Target, an Hpt domain-containing protein from a Rhodospirillaceae bacterium (possibly one domain of it): MAGFKGTGETIVPRIDRSVVESLIGMLGSDSVHAFIAEFLELAGSQRGLLEAAYQSGDNETLYRESHNLVSTAGNLGVKRTSRLADAVQVAVRLEDTEAIGPAVKALLTELDAMVDELPALIDEAVAA

Starting design, an 86-residue minibinder: EVTARRRMKEKYQEELNKIAKNEDSPTAFVRVFFFLIRIPFDEDDDYEDDEFYVKIRDNWYEFIYTKSKDGSYVRIERIRKVDEPQ

The site was a helical surface of the target, with nonpolar Leu27, Phe35, Leu42 and Leu76 alongside polar Glu38, Ser71, Thr72 and Asn75. Helix 2 of the binder covered it with Phe29, Val30, Phe33, Phe34 and Ile37, while a loop and strand 3 supplied Tyr73, Val74, Ile76 and Ile79. All structures and binding effects here were predicted, not measured.

## Variant 1: Glu77Thr

Glu77Thr, in strand 3 of the binder, was predicted to strengthen binding greatly. Both side chains only grazed target Met26, so the contacts did not explain the gain. Threonine favors β-strands and may have steadied this one. The variant became the parent sequence.

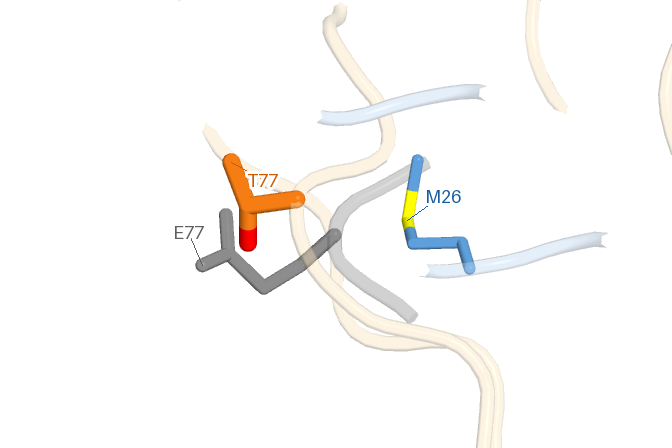
Glu77Thr beside target Met26, with the old side chain gray, the new one orange and the target blue. Dashes in these pictures mark polar contacts in a single prediction; only those that persist from model to model count as bonds in the text.

## Variant 2: Phe34Leu

Phe34Leu, in helix 2, gave a poorer predicted binder and was dropped. The phenylalanine had reached target Phe35, Glu38, Phe39, Leu42, Thr72 and Leu76, of which leucine kept only Phe35. Binder Phe29 also lost target Phe35, and binder Phe33 lost target Leu76. Leucine was probably too small to fill this pocket.

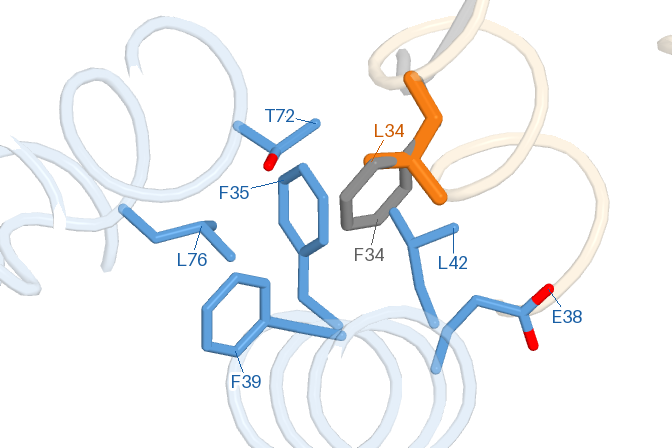
Phe34Leu among target Phe35, Glu38, Phe39, Leu42, Thr72 and Leu76.

## Variant 3: Ser72Arg, Arg75Asn, Ile79Trp

With Ser72Arg in the loop and Arg75Asn and Ile79Trp in strand 3, the modelled interaction got much weaker. The original residues had made only glancing contacts, and the variant could not be placed reliably on the target. Added bulk may have crowded the interface edge, but no single mutation could be blamed. The parent sequence stood.

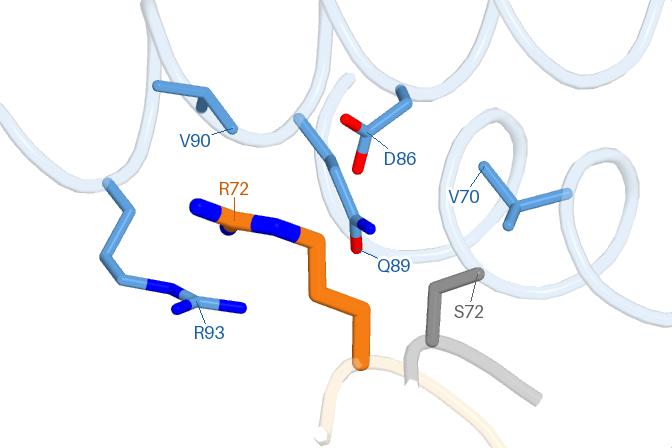
Ser72Arg near target Val70, Asp86, Gln89, Val90 and Arg93.

## Variant 4: Phe34Asn, Ser72Thr, Thr77Val

Phe34Asn, Ser72Thr and Thr77Val together were predicted to weaken binding sharply and were discarded. Binder Asn34 hydrogen-bonded to target Glu38 but gave up the ring's broad nonpolar contact, the likeliest cost given the leucine result. Binder Thr72 rested against target Asp86, and binder Val77 merely brushed target Met26.

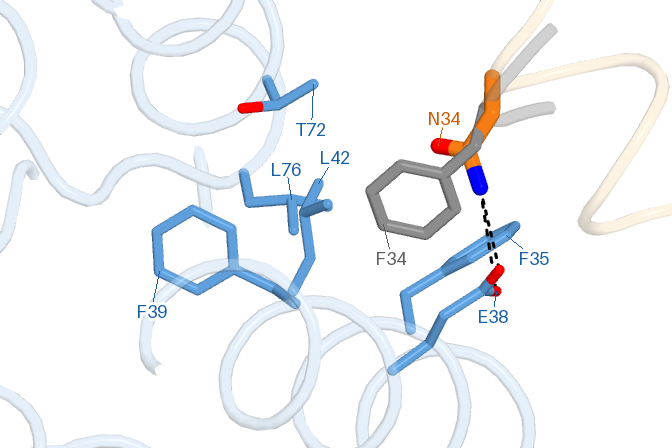
Phe34Asn among target Phe35, Glu38, Phe39, Leu42, Thr72 and Leu76.

## Variant 5: Phe33Ile, Ser72Pro, Ile79Tyr

Combining Phe33Ile, Ser72Pro and Ile79Tyr made a far poorer predicted binder, leaving the parent sequence unchanged. Binder Phe33 had nestled against target Leu23, Phe35, Asn75 and Leu76, a span that isoleucine might not cover. Proline could also have distorted the loop, but no dependable bound structure emerged to test either idea.

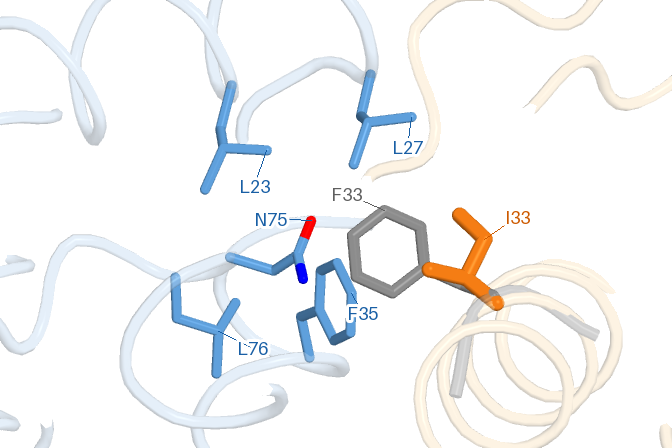
Phe33Ile with target Leu23, Leu27, Phe35, Asn75 and Leu76.

## Variant 6: Phe29Tyr, Phe33Leu, Ile37Leu

The helix 2 mutations Phe29Tyr, Phe33Leu and Ile37Leu greatly weakened the modelled interaction, and none was kept. Binder Phe29 and Phe33 had shared target Phe35, while binder Ile37 lay against target Thr72 and Asn75. The variant's position on the target was uncertain, perhaps because so much of one close-fitting face changed at once.

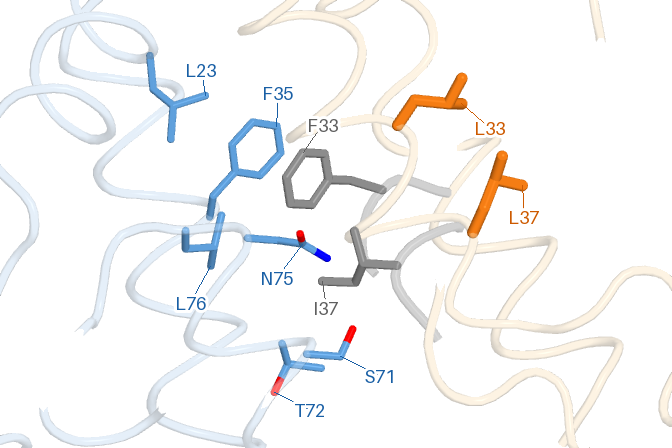
Phe33Leu and Ile37Leu with target Leu23, Phe35, Ser71, Thr72, Asn75 and Leu76.

## Variant 7: Ser72Glu

Ser72Glu alone was predicted to weaken binding and was set aside. Where serine had skimmed the target, glutamate formed a salt bridge with target Arg93. Binder Ile79 gained contact with target Leu27, but binder Phe34 lost target Phe35. A peripheral charge pair, competing with water, may not have repaid looser central packing.

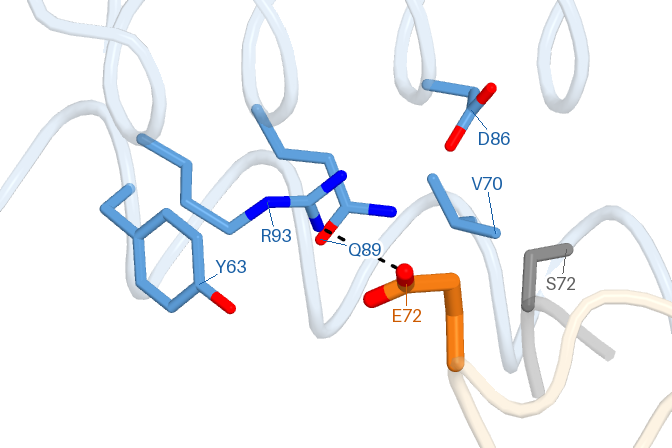
Ser72Glu near target Tyr63, Val70, Asp86, Gln89 and Arg93.

## Variant 8: Pro26Leu, Asp70Glu, Ile76Val

With Pro26Leu, Asp70Glu and Ile76Val, the modelled interaction got stronger, and all three entered the parent sequence. In helix 2, binder Leu26 reached target Ser31 and Ala34, where proline had made no lasting contact. Binder loop residue 70 stayed unengaged, and binder Val76 retained the backbone hydrogen bond to target Asn75. Binder Ile79 also settled against target Leu27. The leucine plausibly helped by extending the nonpolar face, although it was not tested alone.

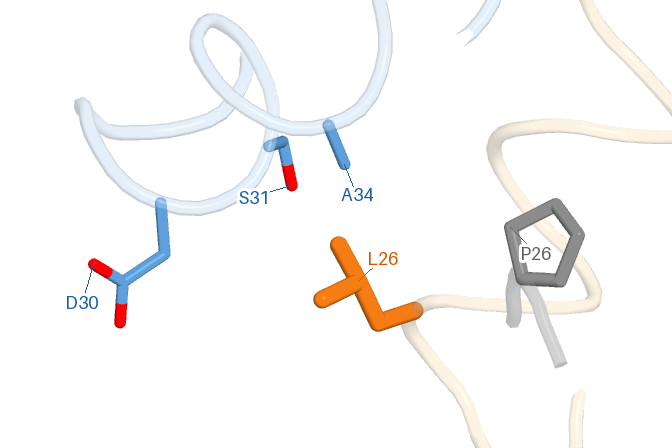
Pro26Leu near target Asp30, Ser31 and Ala34, with the old binder laid onto the new pose.

## Variant 9: Leu26Ala, Phe29Arg, Arg38Tyr

Leu26Ala, Phe29Arg and Arg38Tyr, all in helix 2, produced a much poorer predicted binder that was not retained. Alanine lost the contacts with target Ser31 and Ala34. Arginine hardly met target Met26 and Leu27, and its charge probably suited this greasy patch badly. Tyrosine gained a firmer seat on target Asn68 and Thr72, but binder Val30 and Phe33 both lost contacts.

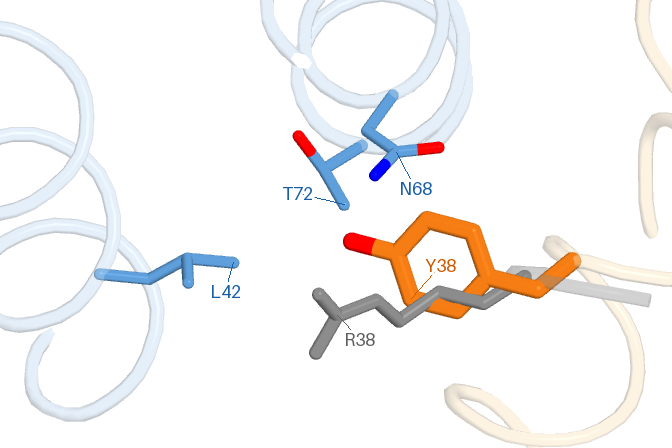
Arg38Tyr beside target Leu42, Asn68 and Thr72.

## Variant 10: Phe41Asn

The loop mutation Phe41Asn was predicted to weaken binding, so the parent sequence kept phenylalanine. Neither residue touched the target consistently, leaving the result unexplained by contacts.

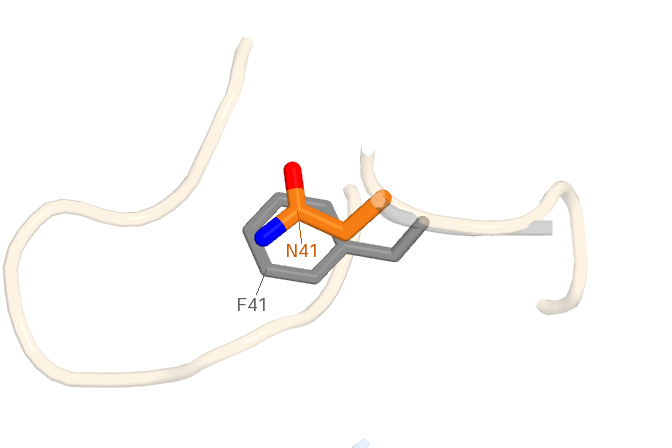
Phe41Asn, with no target residue close enough to draw.

## Variant 11: Val30Ala

Val30Ala made the modelled interaction weaker and was rejected. From helix 2, valine had spanned target Ala34, Phe35 and Glu38, whereas alanine reached only Phe35. Binder Arg75 also lost contact with target Asn75. Valine's branches apparently filled space that a lone methyl group could not.

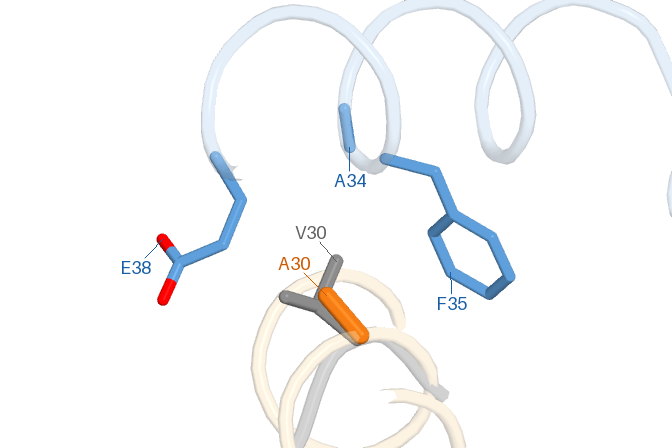
Val30Ala against target Ala34, Phe35 and Glu38.

## Variant 12: Ile37Tyr

Ile37Tyr was a far poorer predicted binder and went no further. Isoleucine had fitted against target Thr72 and Asn75, with its backbone hydrogen-bonded to target Ser71. Tyrosine exchanged all of this for contact with target Asn68, and distant binder Leu26 lost target Ser31. The ring was probably too large and displaced helix 2.

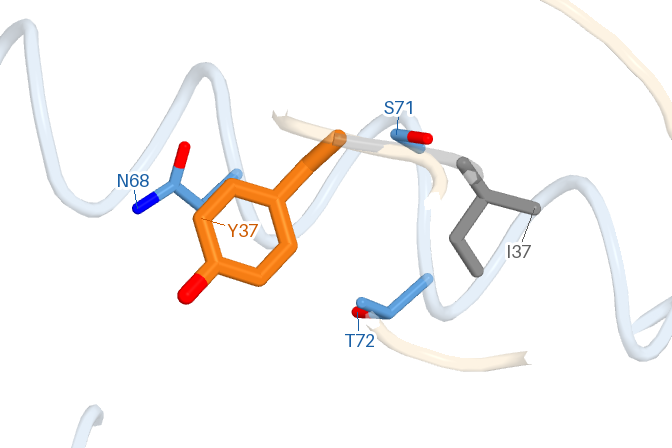
Ile37Tyr near target Asn68, Ser71 and Thr72, with the old binder superimposed on the new pose.

## Variant 13: Phe29Leu, Phe33Leu, Glu43Asp

Phe29Leu, Phe33Leu and Glu43Asp were predicted to weaken binding substantially, and the parent sequence stayed. Binder Leu29 sat only loosely by target Leu27, Ser31 and Phe35. Binder Leu33 held target Phe35 but lost Leu23, Asn75 and Leu76. Binder loop residue 43 lost its salt bridge to target Arg93, presumably because aspartate is shorter. These costs could not be separated.

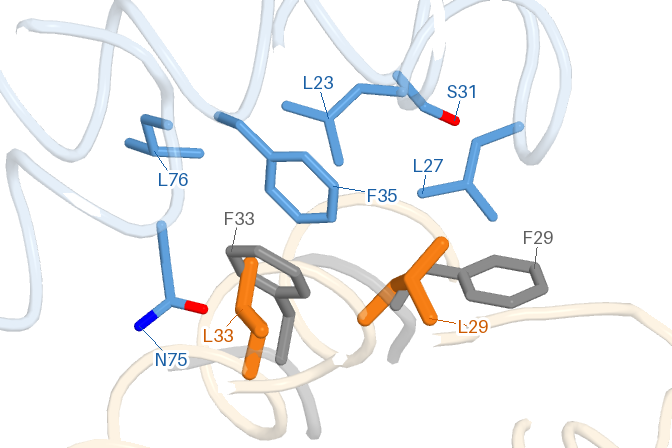
Phe33Leu and Phe29Leu with target Leu23, Leu27, Ser31, Phe35, Asn75 and Leu76.

## Variant 14: Phe29Trp, Tyr73Lys, Arg75Leu

After Phe29Trp, Tyr73Lys and Arg75Leu, the modelled interaction became far weaker, and the set was dropped. Binder Tyr73 had covered target Val70, Ser71, Gly74 and Asn75, and binder Arg75 had leaned on target Val19 and Asn75. A flat ring may suit the shallow surface at a glycine better than lysine does, but without a trustworthy model of the complex the cause remained open.

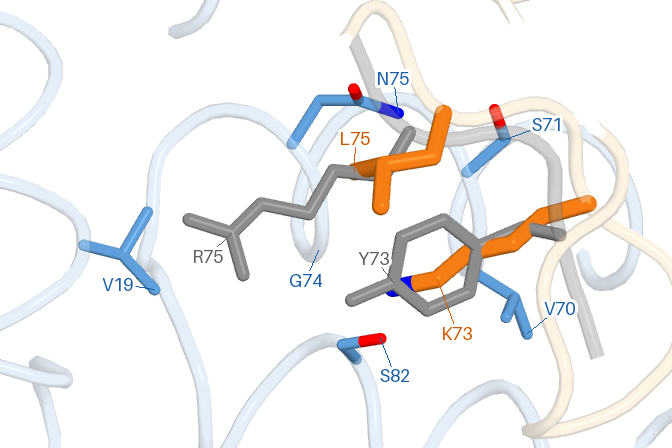
Tyr73Lys and Arg75Leu with target Val19, Val70, Ser71, Gly74, Asn75 and Ser82.

## Variant 15: Phe29Leu, Gly71Glu, Val74Pro

Phe29Leu with the loop mutations Gly71Glu and Val74Pro gave a better predicted binder, which became the parent sequence. This time, with binder Phe33 intact, the leucine held target Leu27 and Phe35. Binder Glu71 found no regular partner, and binder Pro74 preserved the backbone hydrogen bond to target Asn75, possibly while stiffening the loop.

Elsewhere, binder Arg38 gained target Leu42, and binder Phe41 met target Ser71 and formed a backbone hydrogen bond to target His67. Binder Phe33 and Arg75 lost target Asn75, and binder Phe34 lost target Thr72. The net gain could be credited only to the combination.

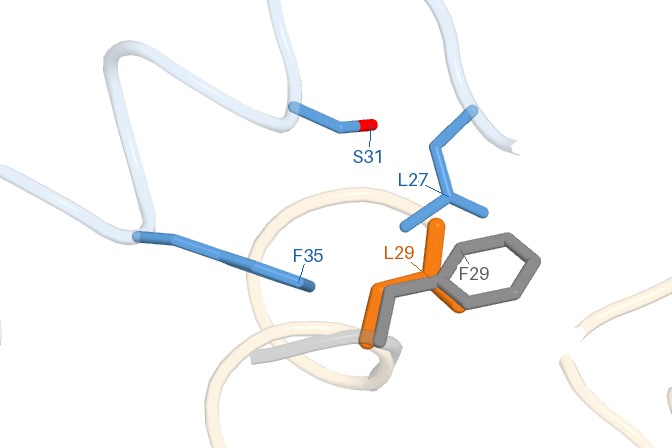
Phe29Leu beside target Leu27, Ser31 and Phe35.

## Variant 16: Val30Ala, Arg38Ala, Phe41Tyr

Val30Ala, Arg38Ala and Phe41Tyr were predicted to weaken binding greatly and were not adopted. Binder Ala30 again reached only target Phe35, and binder Ala38 lost target Leu42 and Thr72. Binder Tyr41 still touched target His67 but lacked the backbone hydrogen bond, and binder Tyr73 lost its hydrogen bond to the backbone of target Gly74. These losses apparently outweighed the contacts regained by binder Phe33 and Phe34.

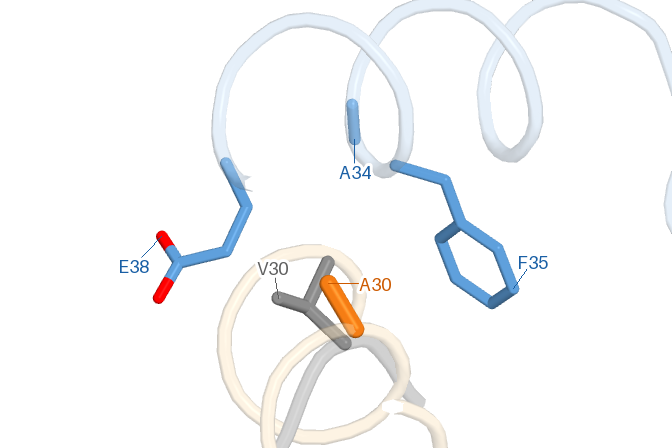
Val30Ala with target Ala34, Phe35 and Glu38.

## The final design

Variant 15 was the best overall, a far better predicted binder than the starting design, with a confidently modelled interface. It carried Pro26Leu, Phe29Leu, Asp70Glu, Gly71Glu, Val74Pro, Ile76Val and Glu77Thr.

Final sequence: EVTARRRMKEKYQEELNKIAKNEDSLTALVRVFFFLIRIPFDEDDDYEDDEFYVKIRDNWYEFIYTKSKEESYPRVTRIRKVDEPQ

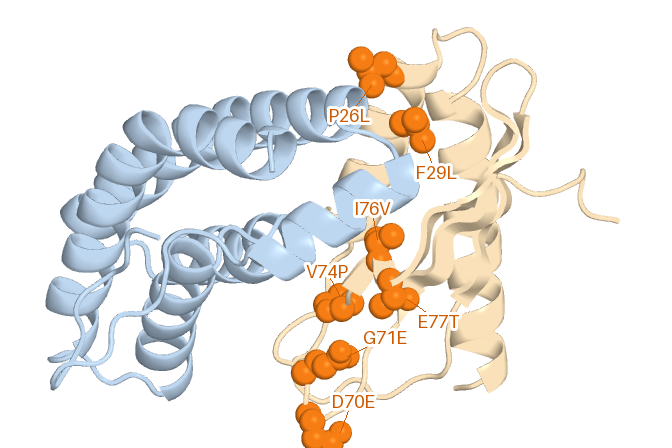
The final complex, with the target pale blue, the binder pale orange and side chains changed from the start as orange spheres.

## What the target wanted

The predictions favored a nonpolar face on binder helix 2 around target Phe35: phenylalanine at 34 and probably 33, valine at 30, isoleucine at 37, leucine at 26, and leucine or phenylalanine at 29. At its edges, the best model had binder Arg38 against target Leu42, binder Phe41 against target His67, and binder Glu43 paired with target Arg93. On the binder's second contact segment, the predictions favored tyrosine at 73 over target Gly74, backbone hydrogen bonds from 74 and 76 to target Asn75, isoleucine at 79 against target Leu27, and threonine over glutamate at 77.

They disfavored smaller side chains at binder positions 30 and 34, tyrosine at 37, asparagine at 41 and glutamate at 72. Evidence against charge at 29, aliphatic residues at 33 and large rings at 79 came only from combined mutations. Variants that gained a salt bridge or hydrogen bond while loosening the fit of binder position 34 against target Phe35 were poorer predicted binders.